Side chain swaps in a minibinder against a Nocardia nuclear transport factor 2 family protein

The target is a nuclear transport factor 2 family protein from Nocardia.

Target sequence: MRFSKTPAIAMLALIALITASCARNNADGAPQLSDHDQIAALVPRLGTALDERNIDQLRVICTDDITVETPGGRSVGHDAVIAQANRIHTSGQQTQHVLTDIVVDLQRDRAEVRANSTATFVLANSSTTPATPLFRVGEIYRFRAARTDHGWRLSRVASTPVWGEGTLPPTITRR

Starting minibinder: MSEFRLSSSDASLVEYVASQYHPDDPEAQERLDRLARRARTNESALEALIDFFEEHGIDFAAKILREIKRR

Backbone model:
Amino acid sequence: MRFSKTPAIAMLALIALITASCARNNADGAPQLSDHDQIAALVPRLGTALDERNIDQLRVICTDDITVETPGGRSVGHDAVIAQANRIHTSGQQTQHVLTDIVVDLQRDRAEVRANSTATFVLANSSTTPATPLFRVGEIYRFRAARTDHGWRLSRVASTPVWGEGTLPPTITRR
Amino acid sequence: MSEFRLSSSDASLVEYVASQYHPDDPEAQERLDRLARRARTNESALEALIDFFEEHGIDFAAKILREIKRR
Repeated sequence: MRFSKTPAIAMLALIALITASCARNNADGAPQLSDHDQIAALVPRLGTALDERNIDQLRVICTDDITVETPGGRSVGHDAVIAQANRIHTSGQQTQHVLTDIVVDLQRDRAEVRANSTATFVLANSSTTPATPLFRVGEIYRFRAARTDHGWRLSRVASTPVWGEGTLPPTITRR
Repeated sequence: MSEFRLSSSDASLVEYVASQYHPDDPEAQERLDRLARRARTNESALEALIDFFEEHGIDFAAKILREIKRR
């Protein structure tokens, strides 16, 4: 029988000591990350929301007046942005976004951010496994971030495709 | 003889760009799909696809396709 409860209590005490030397507690009581780290974390959180079809997370990742500009057009506000994301990310396709080379240019309460993205598209509705990657696209993402009462959030997202490979898998709902 | 043909990567990018726009008008969707299919091997179809995106106010897509055509 293993008892892991004692390590968990010690881990929490150790984390509190580490964060106290650098901390400003926010209104939510969460541990304080640096501004740079908070902003940089928004980028993979966006990719995760898309890949895991947790698109409603865009309401907390983005500002209310978020603008998105992609090859599919321009969308403004949470509802429009969520609707656009849902049209692209259907139940018949699975994606994996790898977002790297995140560069943050922070100026007070705003930041400019860029990242490389490779998105792999697979057909995930087959009874056979594993899924086969059918299409990849390399993109440059550019973001703006703004400090809000609830922390840093993305206020603009733009993507520019650079290269493609393969053929897009069909979608179940494309008709 | 000289024939227009996009590279494999550029053809995939054109397909991607076209797949990202979903016009509400079914006739516009049909035209988009037709132009995107033909653009791989038909320079006039690629030009018409660029014009299509400009007509629909999707200037970002048109810019991307112009850069592809320039290559």

All structures and binding outcomes here are computed predictions, not measurements.

The first mutant changes binder Ser12 to Ala, Glu15 to Ala and Lys69 to Leu, and the predicted effect on binding, judged against the starting design, is an improvement. In helix 1, Ser12 lies against target Phe135, Gly164 and Glu165 and hydrogen bonds to the Gly166 backbone; Ala keeps just Phe135 and Gly164. Nearby, Ala15 gives up a hydrogen bond to the backbone of target Leu168, while position 69, in helix 4, makes no lasting contact either way. Those hydrogen bonds seem dispensable, perhaps because water satisfies the same groups, but the contacts don't explain the gain. This mutant becomes the reference, the best design so far, on which new swaps are made and judged.

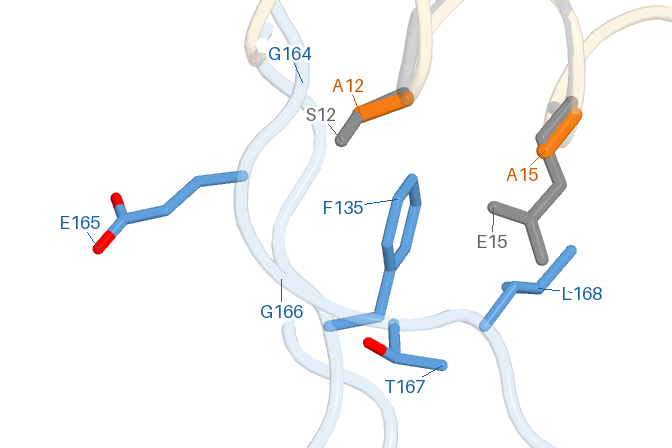
Ser12 to Ala and Glu15 to Ala near target Phe135, Gly164, Gly166 and Leu168, with old side chains gray, new ones orange and target residues blue. The close-ups each come from a single predicted structure, whose polar contacts are dashed; the text goes by what most predictions agree on, which may be fewer bonds.

After binder His22 to Glu, predicted affinity is essentially unchanged. This loop residue trades its contact with target Arg87 for a hydrogen bond to the Arg175 backbone, and binder Ala12 slips off target Phe135. An acid near arginines might be expected to form a salt bridge, but none appears, and the exchange seems to come out even. His22 stays.

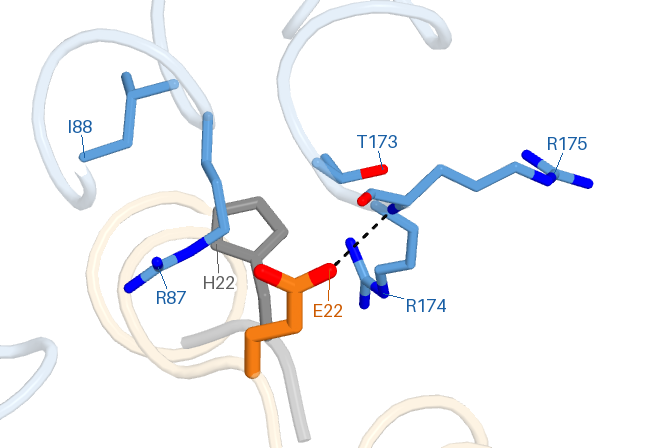
His22 to Glu, with target Arg87, Ile88 and Arg175.

Carrying Tyr16 to Arg and Ile58 to Leu, the binder is predicted to bind far worse than the reference. Tyr16, in helix 1, nestles among target Phe121, Phe135, Val137 and Pro161 and hydrogen bonds to Glu139, while the binder's loop residue Ile58 touches target Gly73. The mutant cannot be placed reliably, so it has no new contacts to read. Arg could in principle pair with target Glu139, but a flexible, charged chain is probably a poor substitute for a ring in such nonpolar surroundings. Leu58 may share the blame, and neither swap is kept.

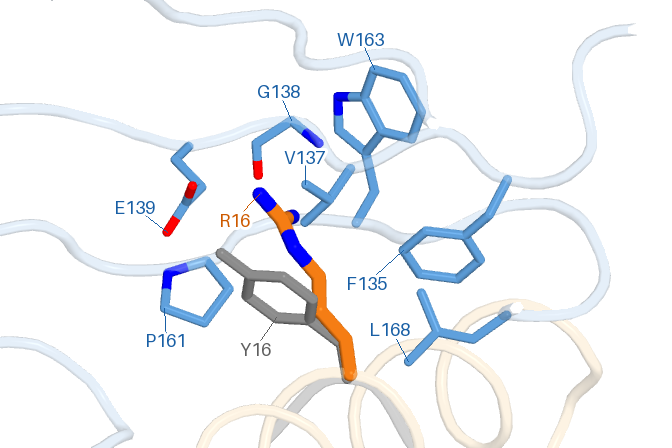
Tyr16 to Arg, laid onto the reference pose, with target Phe135, Val137, Glu139 and Pro161.

In the mutant with binder Ala12 to Val, Tyr16 to Arg and Ser19 to Val, modelled binding is greatly diminished. All three sit in helix 1, where Ala12 fits against target Phe135 and Gly164 and Ser19 only grazes target Leu168. Again no trustworthy bound arrangement emerges. Arg16 is the common thread with the previous mutant and the likeliest cause, though branched valines could also crowd the interface or weaken the helix. The reference stands.

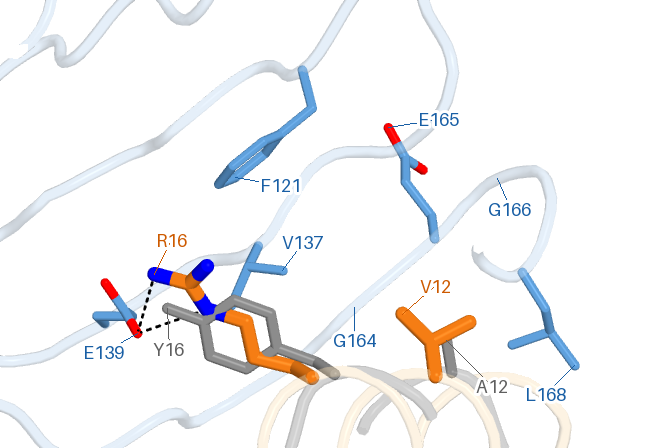
Tyr16 to Arg and Ala12 to Val, with target Phe121, Val137, Glu139 and Gly164.

Under binder Ser9 to Pro and Asp33 to Glu, computed affinity holds steady. Pro9, in helix 1, has no hydroxyl to continue serine's hydrogen bond to the backbone of target Gly164. In helix 2, the longer Glu33 loses the salt bridge to target Arg174 and merely skims that region. Binder Ser19 picks up target Ile172, while binder Tyr16 and Ile58 lose target Phe121 and Gly73, respectively. Neither polar link looks essential, but with nothing gained the swaps are dropped.

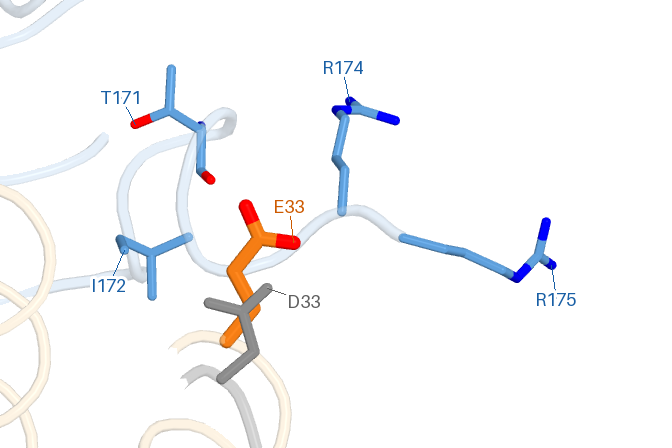
Asp33 to Glu, with target Thr171, Ile172, Arg174 and Arg175.

Introduced together into this binder, Ser9 to Glu, Leu13 to Lys and Tyr21 to Met are a large setback for predicted binding. In the reference, Leu13 of helix 1 rests on the target strand formed by Val162, Trp163 and Gly164. The mutant docks differently, with Lys13 against target Phe135 and Glu9 leaving target Gly164 for Leu134. Loop position 21 remains marginal, near target Gly72. A plausible reading is that the leucine's site disfavors a charge, although that swap isn't tested alone. None of the three is kept.

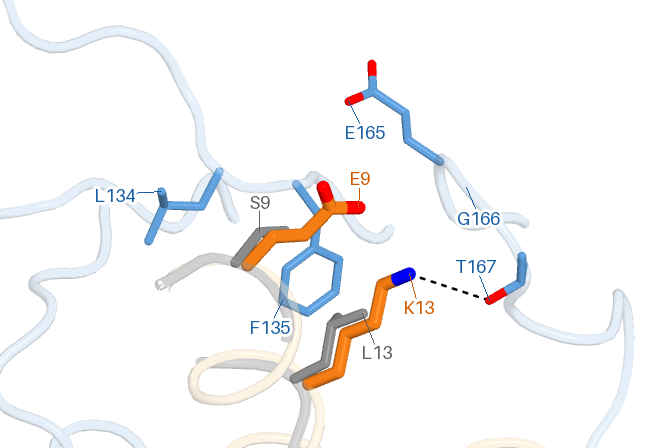
Leu13 to Lys and Ser9 to Glu, with the reference laid onto the mutant's pose, near target Leu134, Phe135 and Glu165.

The predicted effect of binder Tyr16 to His alone, judged against the reference, is a large reduction in binding. His still touches target Phe135, Val137 and Pro161, but it loses Phe121 and Glu139, including the hydrogen bond. So an aromatic ring as such isn't enough. Tyr probably suits this site because its larger ring covers the nonpolar surface while holding a hydroxyl out to the carboxylate. Tyr16 stays.

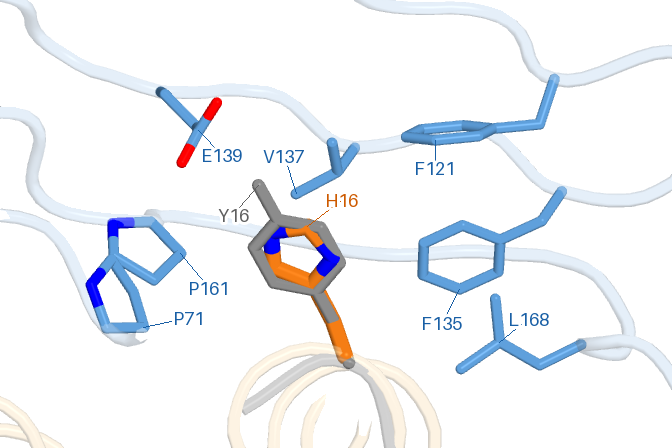
Tyr16 to His, with target Phe121, Phe135, Val137, Glu139 and Pro161.

After binder Ala12 to Leu, Leu13 to Phe and Gln20 to Asn, expected affinity is sharply reduced. Ala12 and Leu13 both lie close to target Gly164, and Gln20, further along helix 1, reaches target Pro71. The mutant has no dependable placement. Two bulkier neighbors may hold the helix away from the target strand, and the shorter Asn may fall short of the proline, but these effects can't be separated. All three are discarded.

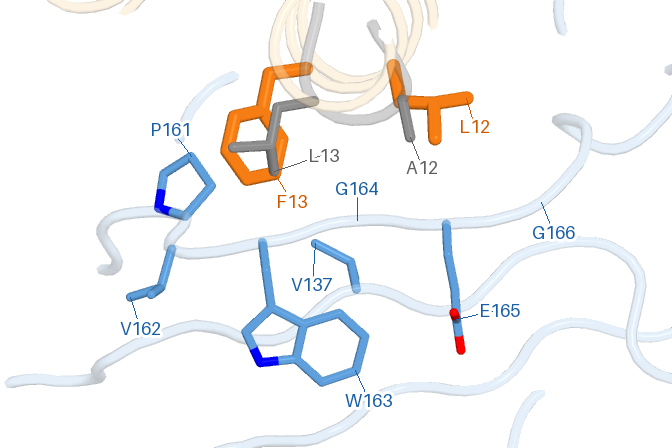
Leu13 to Phe and Ala12 to Leu, with target Val162, Trp163, Gly164 and Glu165.

Carrying Leu13 to Asp, Phe60 to Leu and Ile64 to Ala, the binder is expected to bind much more weakly than the reference. In helix 4, Phe60 covers target Thr70, Pro71, Ser159 and Thr160, and Ile64 spans target Pro71 and Pro161. Both shrink here, while the hydrophobic Leu13 becomes an acid, and the prediction settles on no convincing complex. Burying a carboxylate against target Val162 and Trp163 would be costly, and lost nonpolar contact from helix 4 may add to that. The reference is retained.

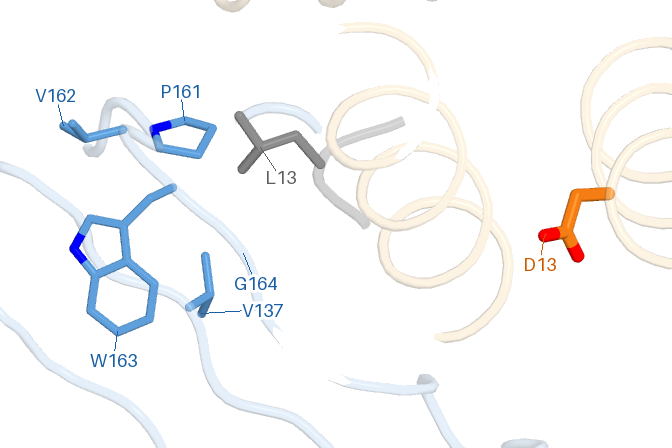
Leu13 to Asp, laid onto the reference pose, with target Pro161, Val162, Trp163 and Gly164.

In the mutant with binder Ser9 to Trp and His22 to Gln, predicted binding is preserved. Trp9 replaces the hydrogen bond to target Gly164 with a contact on Trp163, and Gln22 only brushes target Arg87 and Ile88. Binder Leu13 shifts from target Val162 and Gly164 toward Pro161, and binder Asp33 loses its salt bridge. Position 9 evidently has room for a large ring, whose contact may offset the losses. The swaps aren't carried forward.

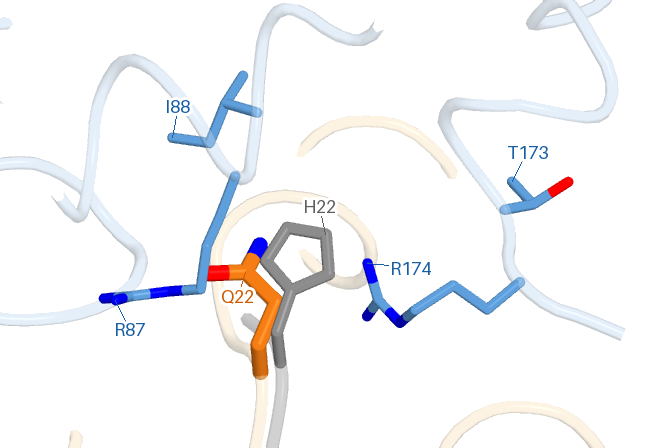
His22 to Gln, with target Arg87, Ile88, Thr173 and Arg174.

Under binder Ile58 to Val and Phe60 to Asn, predicted affinity goes up. The loop contact at position 58 moves from target Gly73 to Gly72. Asn60 sits only lightly against target Glu69, Thr70 and Pro71, giving up the ring's reach to Ser159 and Thr160. The contacts alone don't account for this result. Smaller side chains may let this part of the binder settle more comfortably on the target loop, though neither swap can be credited separately. This mutant is the new reference.

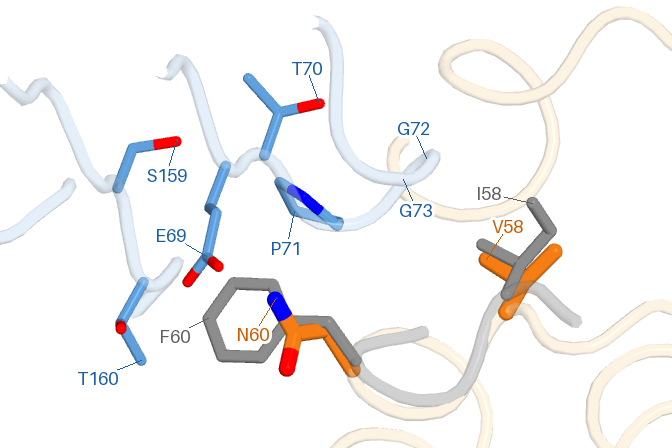
Phe60 to Asn and Ile58 to Val, with target Glu69 through Gly73, Ser159 and Thr160.

Introduced into this binder, Leu13 to Tyr and Val17 to Ala are a major setback for modelled binding. In helix 1 of the reference, Leu13 meets target Val162 through Gly164 and Val17 leans on target Pro71; the mutant's position is too uncertain to interpret. Tyr may be too bulky for the strand, and Ala too short for the proline. Charged and aromatic replacements for Leu13 have now both fared badly, suggesting a need for a medium aliphatic chain, though always alongside other swaps. Both original residues stay.

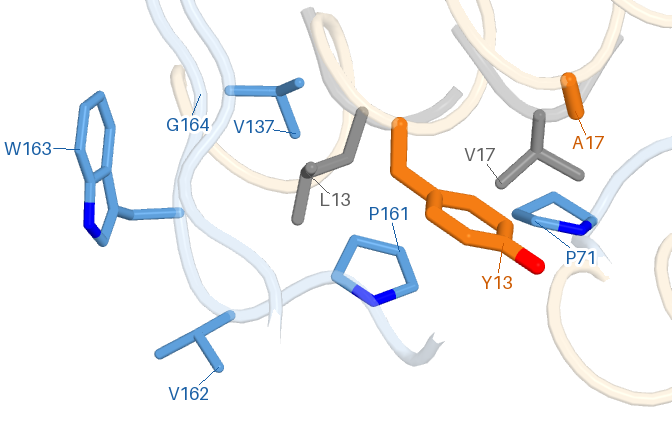
Leu13 to Tyr and Val17 to Ala, with target Pro71, Val162, Trp163 and Gly164.

The computed effect of binder Ser9 to Thr, His22 to Phe and Ile64 to Trp on binding is neutral. Thr9 keeps a hydroxyl and the hydrogen bond to target Gly164. Phe22 lies across target Gln84, Arg87 and Ile88, a helix that His22 hardly reaches in this reference, while Trp64 keeps target Pro71 but loses Pro161. Binder Gln20 gains a hydrogen bond to target Thr70 and contact with Gly72, binder Leu13 trades target Val162 for Pro161, and binder Ala12 loses target Phe135. Gains and losses appear to cancel, so the reference stands.

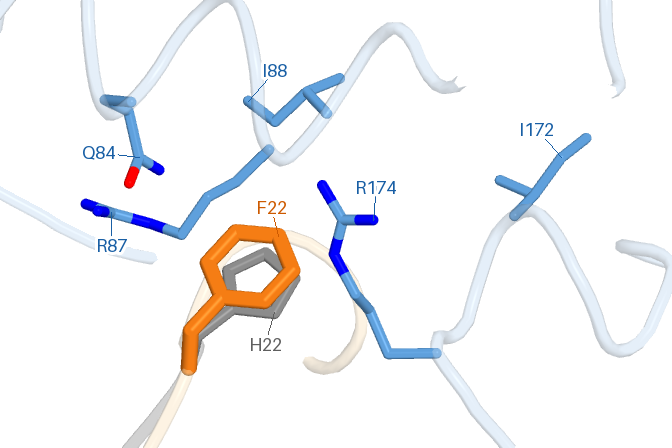
His22 to Phe, with target Gln84, Arg87 and Ile88.

After binder Tyr16 to His and Ile64 to Val, predicted affinity is greatly reduced. His16 holds on to target Phe135 and Val137 but loses Pro161 and the Glu139 hydrogen bond. Val64 keeps target Pro161 without Pro71, and binder Val58 comes off target Gly72. Since His16 alone already causes a large predicted loss, it is probably the main problem here too. Neither swap is kept.

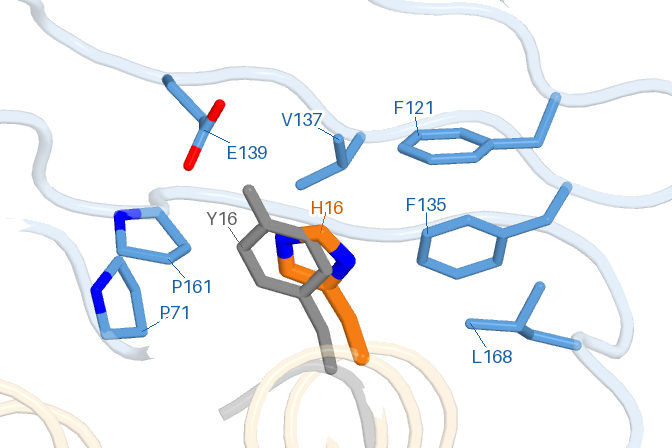
Tyr16 to His, with target Pro71, Phe135, Val137, Glu139 and Pro161.

Carrying Asn60 to Val, the binder is predicted to bind better than the reference. Val sits firmly against target Glu69, Thr70 and Pro71, which Asn only skims. Binder His22 gains target Ile88, and binder Val58 moves from target Gly72 to Pro71 and Gly73. Meanwhile binder Ser9 loses its hydrogen bond and Ile64 loses target Pro71. This is a single swap, so it earns the credit: a compact nonpolar chain probably fits the target loop without the bulk of Phe or the cost of shielding the Asn amide from water. The mutant becomes the reference.

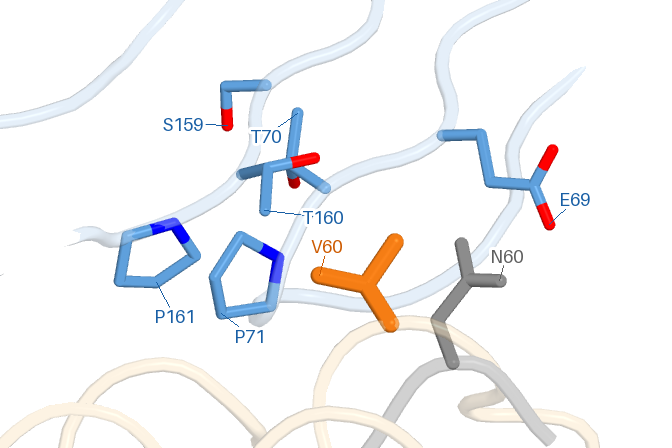
Asn60 to Val, with target Glu69, Thr70 and Pro71.

With binder Asp59 to Arg, modelled binding is preserved. Asp59, in helix 4, forms a salt bridge with target Arg74 but sits near the like charge of target Glu69. Arg59 pairs with that glutamate instead, and binder Val58 loses target Pro71. With both charges available on the target, the reversal seems simply to exchange partners. Asp59 stays.

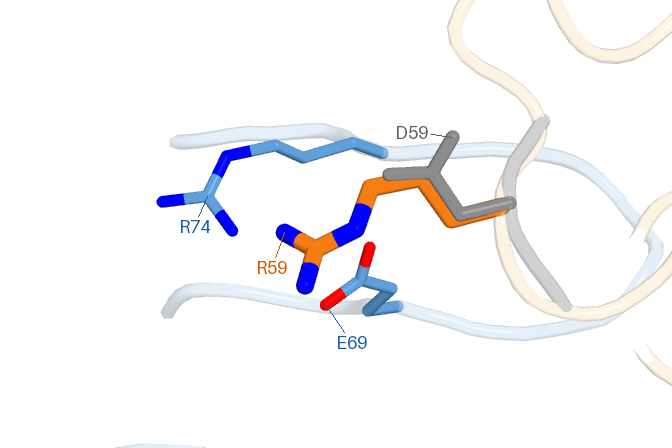
Asp59 to Arg, with target Glu69 and Arg74.

The best design overall carries Ser12 to Ala, Glu15 to Ala, Ile58 to Val, Phe60 to Val (by way of Asn) and Lys69 to Leu. It is predicted to bind far better than the starting minibinder, and its interface is modelled with confidence.

Final sequence: MSEFRLSSSDAALVAYVASQYHPDDPEAQERLDRLARRARTNESALEALIDFFEEHGVDVAAKILREILRR

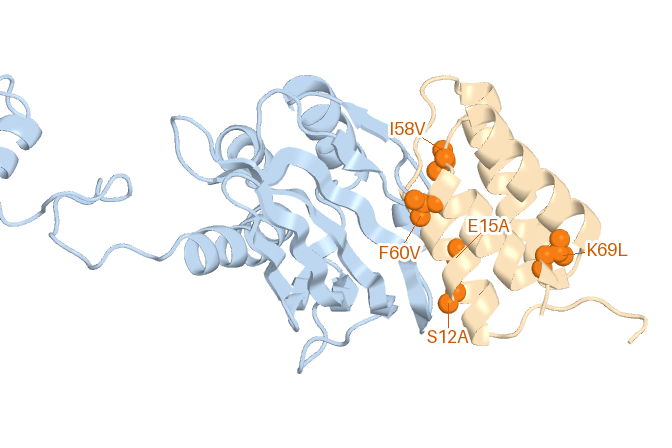
The whole final complex, with the target pale blue, the binder pale orange and side chains that differ from the start as orange spheres.

For this target, the predictions favor an interface built around binder Tyr16, with its ring among target Phe121, Phe135, Val137 and Pro161 and its hydroxyl on Glu139. Beside it, they favor an aliphatic Leu13 against target Val162 and Trp163 and a small Ala12 against target Phe135 and Gly164, although that evidence comes from combined swaps. The other main patch surrounds target Pro71, which binder Val17, Gln20, Val58 and Val60 all touch, with binder Ile64 on nearby target Pro161. Compact nonpolar side chains do well there, most clearly Val at position 60.

The predictions argue against His or Arg at binder position 16 and, less directly, against charged or aromatic residues at 13 and extra bulk at 12. Binder positions 9 and 22 tolerate varied chemistry, and 59 accepts either charge, but rearranging those peripheral contacts brings no predicted gain in affinity.